Side-chain preferences of a nanobody at the surface of an SprT-like protein

A phenylalanine on a target helix marks one end of the site examined here. From it, a partly hydrophobic surface runs along the helix, across a loop and onto neighboring strands. The target is an SprT-like family protein from Pseudomonadota, and the binder is a nanobody of 113 residues.

Target sequence: MKKKKIVKDSYIVRTKKRILRDTIETEKKYTTNFKDIRNYFKIFNKSLFNNKLNPFNDVMIKRIVRGSGQCVEYISYRKGTNKFVLEMMPKYKNKMEFLNTLSHEMVHLWQQTIKKDTGNHNKLFFSFRNKFKRLNLKLSY

Starting nanobody sequence: QVQLQESGGGLVQAGGSLRLSCAASGNIDGIGAMGWYRQAPGKEREFVAAINPLEWAFYADSVKGRFTISRDNAKNTVYLQMNSLKPEDTAVYYCASNFGKYWGQGTQVTVSS

Here is the predicted structure of the unmutated complex.
């Protein structure tokens, strides 16, 4: 009889192996695309957030003045219009940097939507550091 | 600069269907989510549906189950399939991008009883 915990742990192991395989070429520049964002959002939502993370309302691939990605909240004066927008760079040094950036911004989405936390890189944000390590992801500033 | 062009509006009997289209042109790098708002006479403009580049769709409660939004990223075009239309759906339907940053001119949908 399989327990729910055992199935979840095996998913974490398989996800780590997938990430290692997908990121083996550290010298190959990565071009961001919406298909990969969609696919890895699903993978990280399951492996890091128990599938409880709300979708970004919008996703933009654009040059970003500071950093490699952003989770931006647009506050509107019209009711029901606060939006969370993911912004990702068109290119990354390699696919690992893309995955680290995407998962980093998903933690911000979690902070803002589930925890209602307006802190940035605080203790709550870095509470994900062990989960990131188990997937071979880096969580940094 | 983004230009949005709607098509597919018209007159239809209650219970019928229409399919709206909205094609985007110009600086397509600035386009994110695309969708539809509507405005009935004497009422405020209201959100209907939107779909983002990940093909995640969002709907107003009043249209869930009856309307389906989809997009063709190669054509920069979104479609609104409107089924089981009601007289209450009568409005000018406006295409919008990025949740209201850019707007089309609108297309009339009239549902007769």
């Amino acid at each position: 009889m399989k327990k729910k915990k055992i199935v979840k742990d095996s998913y974490i192991v398989r996800t780590k192996k997938r990430i290692l395989r997908d990121t083996i070429e550290t010298e190959k520049k990565y071009t961001t695309n919406f298909k990969d964002i969609r696919n890895y959002f699903k993978i990280f939502n399951k492996s890091l957030f128990n599938n409880k993370l709300n979708p970004f309302n919008d996703v933009m691939i654009k040059r970003i003045v500071r950093g490699s990605g952003q989770c931006v909240e647009y506050i509107s004066y019209r009711k029901g219009t606060n939006k969370f927008v993911l912004e990702m760079m068109p290119k990354y040094k390699n696919k690992m940097e893309f995955l680290n950036t995407l998962s980093h911004e998903m933690v911000h989405l979690w902070q803002q939507t589930i925890k209602k936390d307006t802190g940035n890189h605080n203790k709550l944000f870095f509470s994900f550091r062990n989960k990131f390590k188990r997937l071979n992801l880096k969580l940094s500033y | 600069q983004v230009q949005l062009q709607e098509s597919g509006g018209g007159l239809v009997q209650a219970g019928g269907s229409l399919r709206l289209s909205c094609a985007a042109s110009g600086n397509i790098d600035g386009i994110g989510a695309m969708g539809w708002y509507r405005q009935a006479p004497g009422k405020e403009r209201e959100f209907v549906a939107a779909i983002n580049p990940l093909e995640w769709a969002f709907y107003a409660d009043s249209v869930k189950g009856r309307f389906t939004i989809s997009r063709d990223n190669a054509k920069n075009t979104v479609y609104l399939q409107m089924n089981s239309l009601k007289p209450e759906d009568t409005a000018v339907y406006y295409c919008a991008s990025n949740f209201g940053k850019y707007w089309g001119q609108g297309t009339q949908v009239t549902v007769s009883s």

All structures here are models, and all effects on binding are computed estimates that await experimental testing. Residues are numbered sequentially along each chain, without an antibody numbering scheme.

That phenylalanine, target F34, initially meets P53 and L54 of the binder's CDR2. The rest of CDR2 reaches target F41 and the loop from P55 to N57, while CDR1 and CDR3 approach the strands. Each variant carries one mutation and is compared with the baseline, the best design so far. Mutated positions always belong to the binder.

The series opens with L to Q at position 54, where leucine nestles among target F34, I37, R38 and V59. The mutation can be thought of as a large downgrade to predicted binding. No reliable docking arrangement emerges for this variant, probably because a polar amide is poorly suited to such a hydrophobic patch.

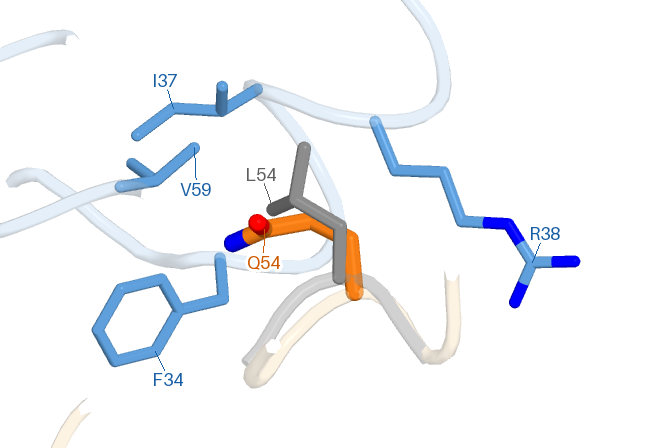
L to Q at position 54 near target F34, I37, R38 and V59, with the old side chain gray, the new one orange and target residues blue. The close-ups each come from a single predicted structure, whose polar contacts are dashed; the text goes by what most predictions agree on, which may be fewer bonds.

F to L at position 58 replaces a ring lying against target P55 and N57. The direction of predicted binding is steeply downward. The model cannot place this variant with confidence, which suggests that leucine's branched side chain cannot stand in for a flat ring along this loop.

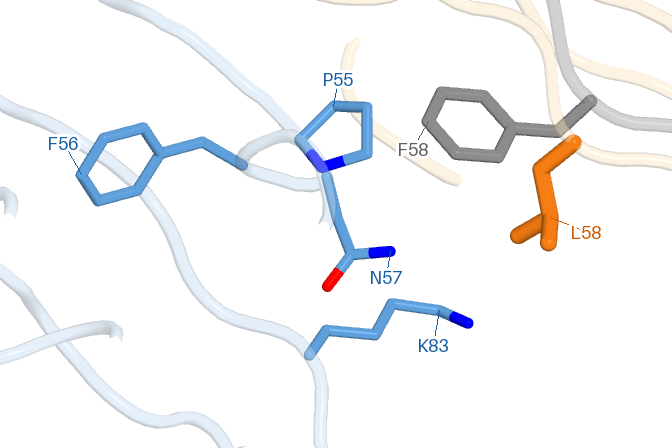
F to L at position 58, with target P55, F56, N57 and K83.

In CDR1, A to S at position 33 alters a residue that touches target D58 and hydrogen-bonds to it through the backbone. This change greatly decreases the binder's predicted affinity. Serine keeps the backbone bond and adds hydrogen bonds to target D58 and the backbone of N57. These may fail to repay the cost of fitting a larger, polar group into a close space.

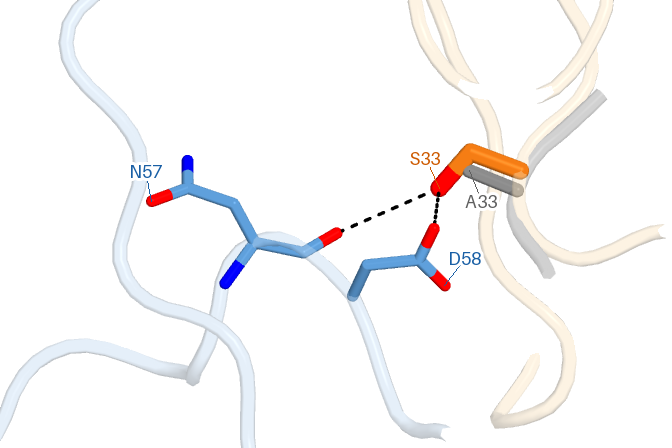
A to S at position 33, with target N57 and D58.

N to V at position 98, in CDR3, replaces a residue that only grazes target D58 and M60. The expected outcome is a less stable complex. Valine leans on target K83, and binder F99 gains contact with target Y74 and V85. The added packing does not explain the loss, and the starting design remains the baseline.

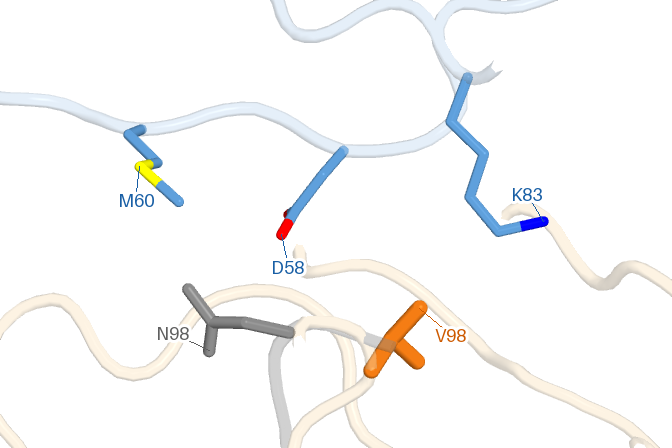
N to V at position 98, with target D58, M60 and K83.

G to M at position 30 adds a side chain where glycine just brushes target M60. This counts as an upgrade to predicted binding, and the variant becomes the baseline. Methionine makes equally marginal contact, so the interface offers no direct explanation. Replacing a flexible glycine may help to settle CDR1.

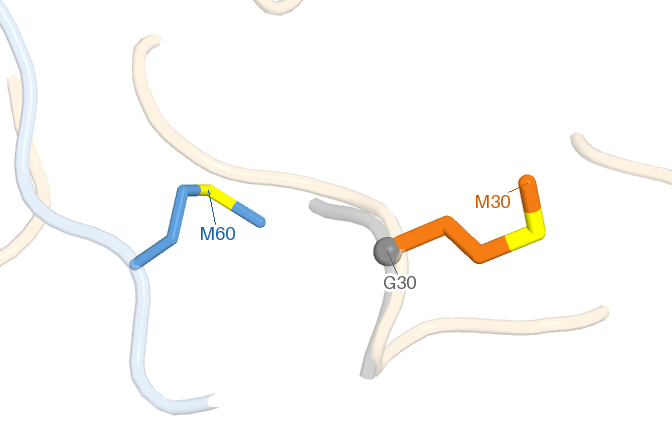
G to M at position 30, with target M60.

F to P at position 58 removes a ring that now rests on target N57 alone. Predicted binding moves sharply downward. Proline finds no lasting contact and the nanobody shifts: binder W56 leaves target F41 for N57, and binder F99 loses target K83. The missing ring and proline's constraint on the backbone could both contribute.

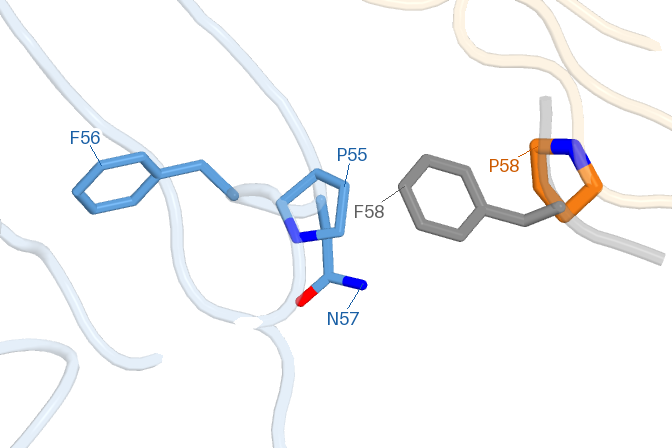
F to P at position 58, with target P55, F56 and N57.

N to R at position 98 revisits the asparagine that skims target D58 and M60. The change increases the binder's predicted affinity and is carried forward. Arginine lies against target M60, plausibly because its long side chain and flat guanidinium offer methionine a broad surface. The gain comes despite the like charge of target K62 nearby.

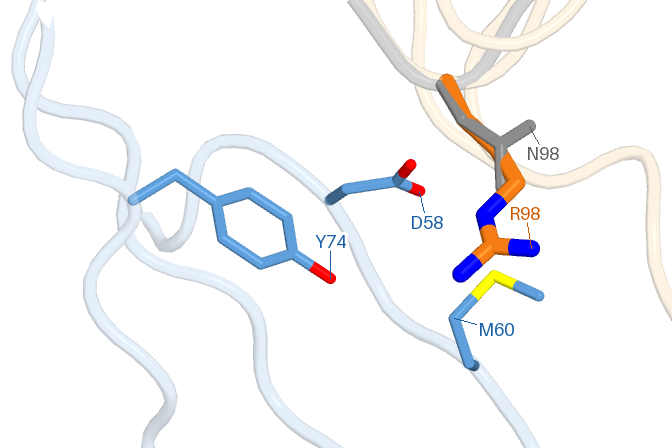
N to R at position 98, with target D58, M60 and Y74.

W to F at position 56 shrinks an aromatic residue that contacts target F41 and P55. The mutation is predicted to stabilize the complex and joins the baseline. Phenylalanine keeps both partners and adds target K42, although binder N52 loses its hydrogen bond to the backbone of target N57. A single ring may fit between helix and loop more comfortably than an indole.

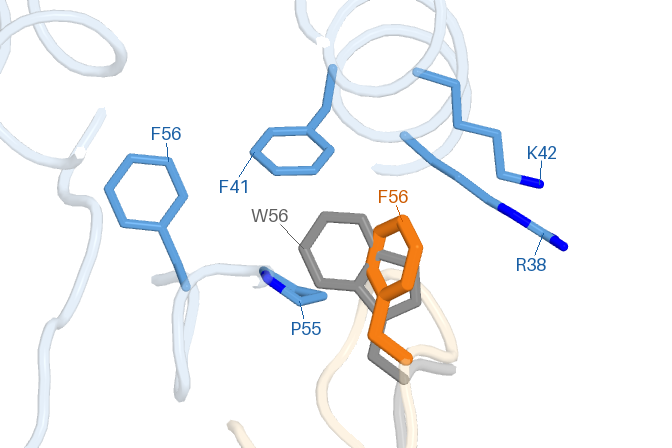
W to F at position 56, with target R38, F41, K42, P55 and F56.

L to G at position 54 removes the side chain that meets target F34, I37, R38 and V59, from a residue that now also forms a backbone hydrogen bond to R38. This amounts to a severe downgrade in predicted binding. Glycine retains only faint contact with target R38, which binder F56 now also reaches. Together with the glutamine variant, this implies that the patch needs nonpolar bulk.

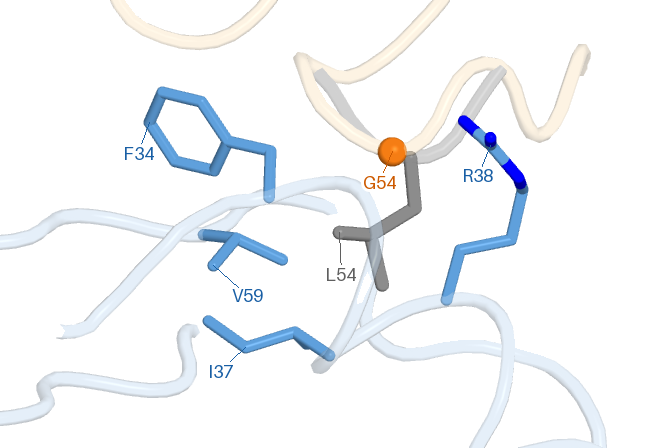
L to G at position 54, with target F34, I37, R38 and V59.

R to K at position 98 keeps the positive charge of the residue lying against target M60. The computed effect on binding points downward. Lysine scarcely reaches target D58 and M60, much like the original asparagine. Arginine's advantage therefore seems to depend on its shape and packing, with charge alone insufficient.

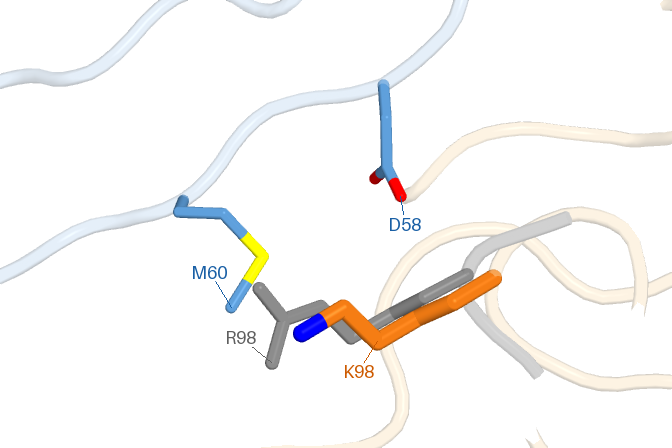
R to K at position 98, with target D58 and M60.

D to I at position 29 exchanges an acidic residue, in glancing contact with target M60, for a hydrophobic one. The binder's predicted affinity is essentially unaltered, and the baseline keeps aspartate. Isoleucine stays just as peripheral, which probably explains why so different a chemistry matters so little.

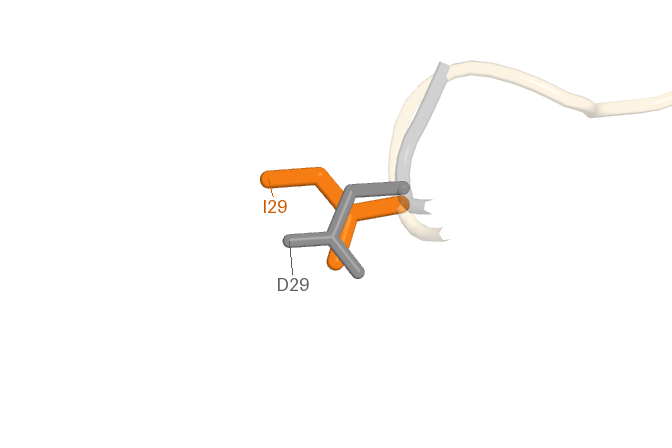
D to I at position 29, with no target residue close enough to be drawn.

F to I at position 99 replaces the CDR3 ring that contacts target N57 and K83. The modeled complex is left about as stable as before, so phenylalanine stays. Isoleucine retains target K83 and trades N57 for D58. An aliphatic group apparently covers the carbon portions of these side chains about as well as a ring.

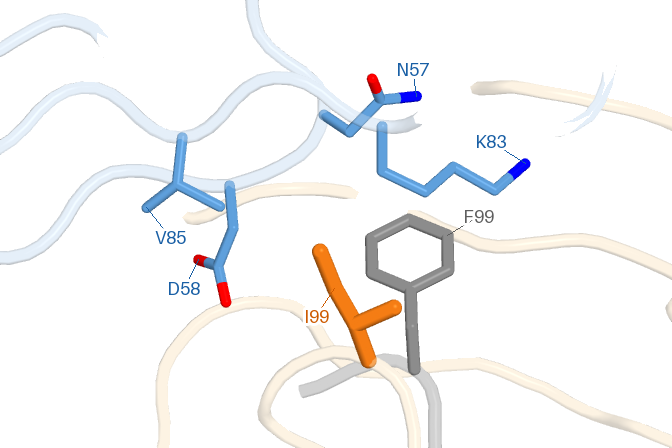
F to I at position 99, with target N57, D58, K83 and V85.

P to V at position 53 alters the proline set against target F34. The result is a major downgrade to expected binding. Valine still touches target F34, so the contacts do not account for it. Proline may hold CDR2 in the turn that presents binder L54 to the helix.

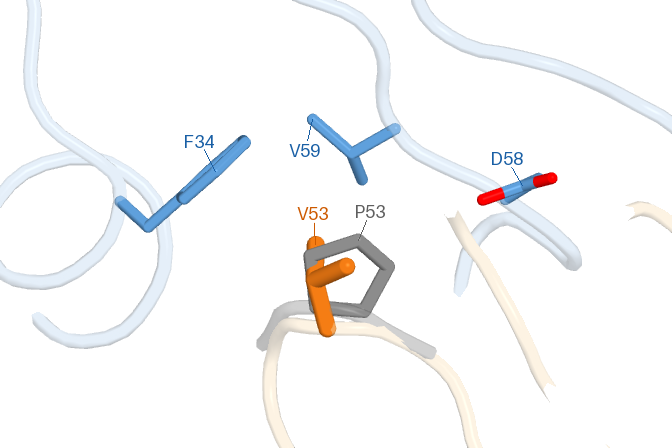
P to V at position 53, with target F34, D58 and V59.

F to Y at position 56 adds a hydroxyl to the ring lying among target F41, K42 and P55. Predicted binding moves in neither direction to any clear extent, and phenylalanine is retained. Tyrosine keeps target F41 and P55 but loses K42, suggesting that the fit of a single ring matters more than the lysine contact.

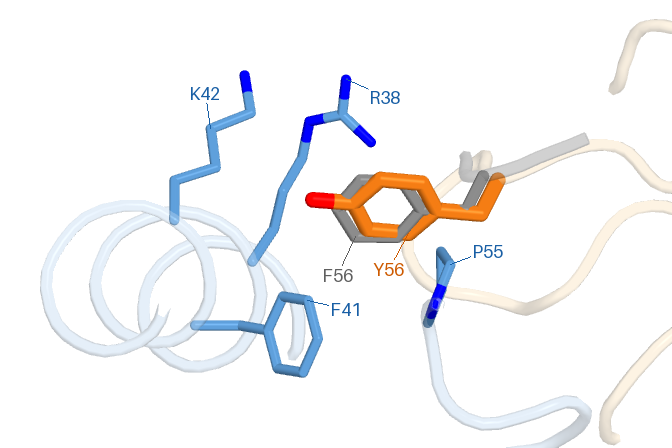
F to Y at position 56, with target R38, F41, K42 and P55.

F to I at position 58 substitutes a β-branched residue for the ring on target N57. The change decreases the binder's predicted affinity. Isoleucine makes no persistent contact with the target. With leucine and proline also unfavorable, hydrophobicity alone seems inadequate here, and the ring's reach or flat face probably matters.

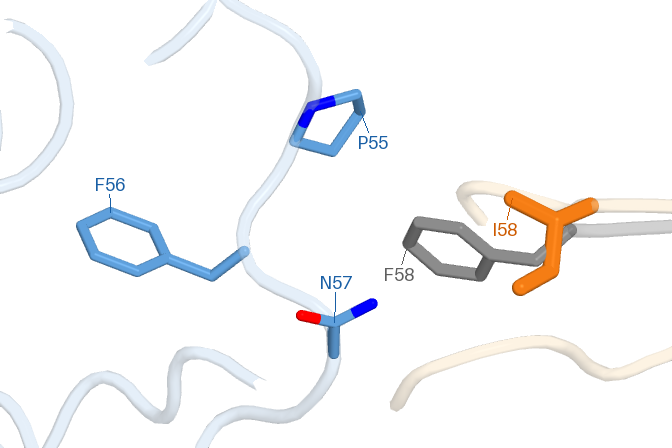
F to I at position 58, with target P55, F56 and N57.

M to N at position 30 places a smaller, polar residue where methionine lightly touches target M60. The predicted stability of the complex is roughly unchanged, and methionine remains. Asparagine makes the same marginal contact. The earlier gain thus probably owes more to removing glycine than to any property of methionine.

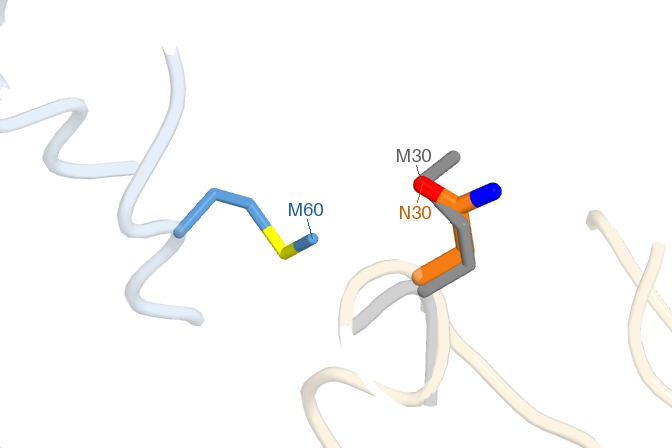
M to N at position 30, with target M60.

F to L at position 99 again replaces the ring beside target N57 and K83. This is best regarded as neutral for predicted binding, and the baseline stands. Leucine keeps both partners and adds target D58, while binder P53 gains target V59. As with isoleucine, the position appears to accept different hydrophobic shapes.

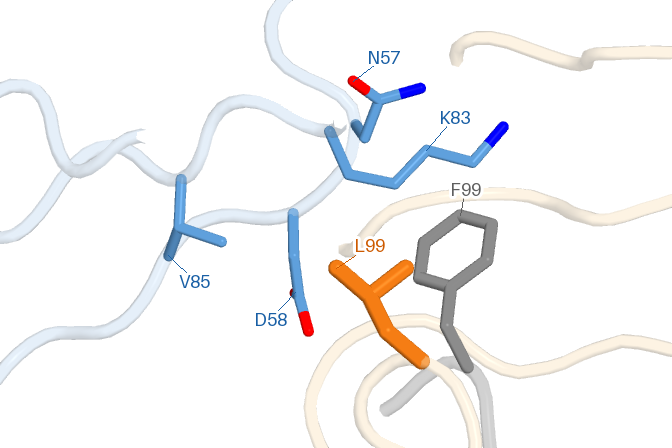
F to L at position 99, with target N57, D58, K83 and V85.

A to K at position 33 introduces a positive charge where alanine touches target D58 and bonds to it through the backbone. Computed binding falls steeply. Lysine preserves these contacts but forms no salt bridge. Elsewhere, binder L54 loses target F34, binder F56 loses target K42, and binder F99 loses target N57. As with serine, the likely problem is a shortage of room.

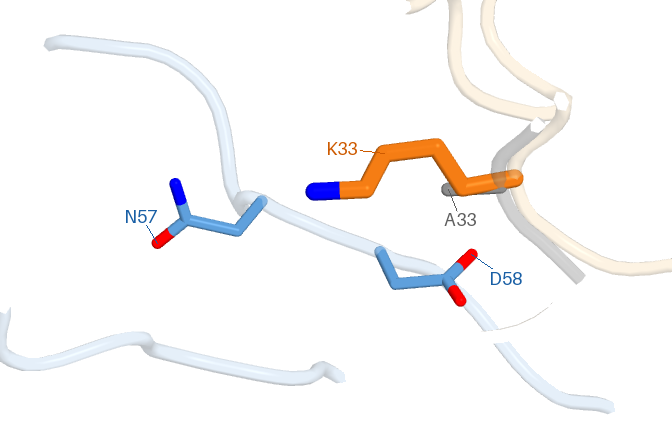
A to K at position 33, with target N57 and D58.

The best design combines G to M at position 30, W to F at position 56 and N to R at position 98. Its interface is modeled with confidence, and its predicted binding is far better than that of the starting nanobody.

Final nanobody sequence: QVQLQESGGGLVQAGGSLRLSCAASGNIDMIGAMGWYRQAPGKEREFVAAINPLEFAFYADSVKGRFTISRDNAKNTVYLQMNSLKPEDTAVYYCASRFGKYWGQGTQVTVSS

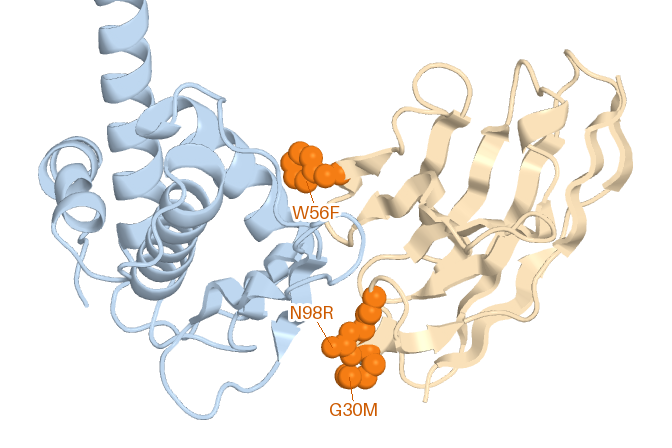
The whole final complex, with the target pale blue, the binder pale orange and the side chains that differ from the start as orange spheres.

Against this target, the predictions favor an interface carried mainly by CDR2: proline at position 53 beside target F34, leucine at 54 in the hydrophobic patch, phenylalanine or tyrosine at 56 against target F41 and P55, and phenylalanine at 58 over target N57. Binder N52, never varied, adds a hydrogen bond to the backbone of target F56. Near the strands, they favor a small alanine at 33 beside target D58 and arginine at 98 against target M60. Position 99 accepts phenylalanine, leucine or isoleucine, position 30 prefers methionine or asparagine to glycine, and position 29 tolerates either residue tried.

The predictions argue against enlarging position 33, putting a polar residue or glycine at 54, giving up the proline at 53 or the aromatic ring at 58, and using valine or lysine at 98. Additional contacts are not in themselves a sign of stronger predicted binding, which appears to depend more on close fit and a well-held CDR2.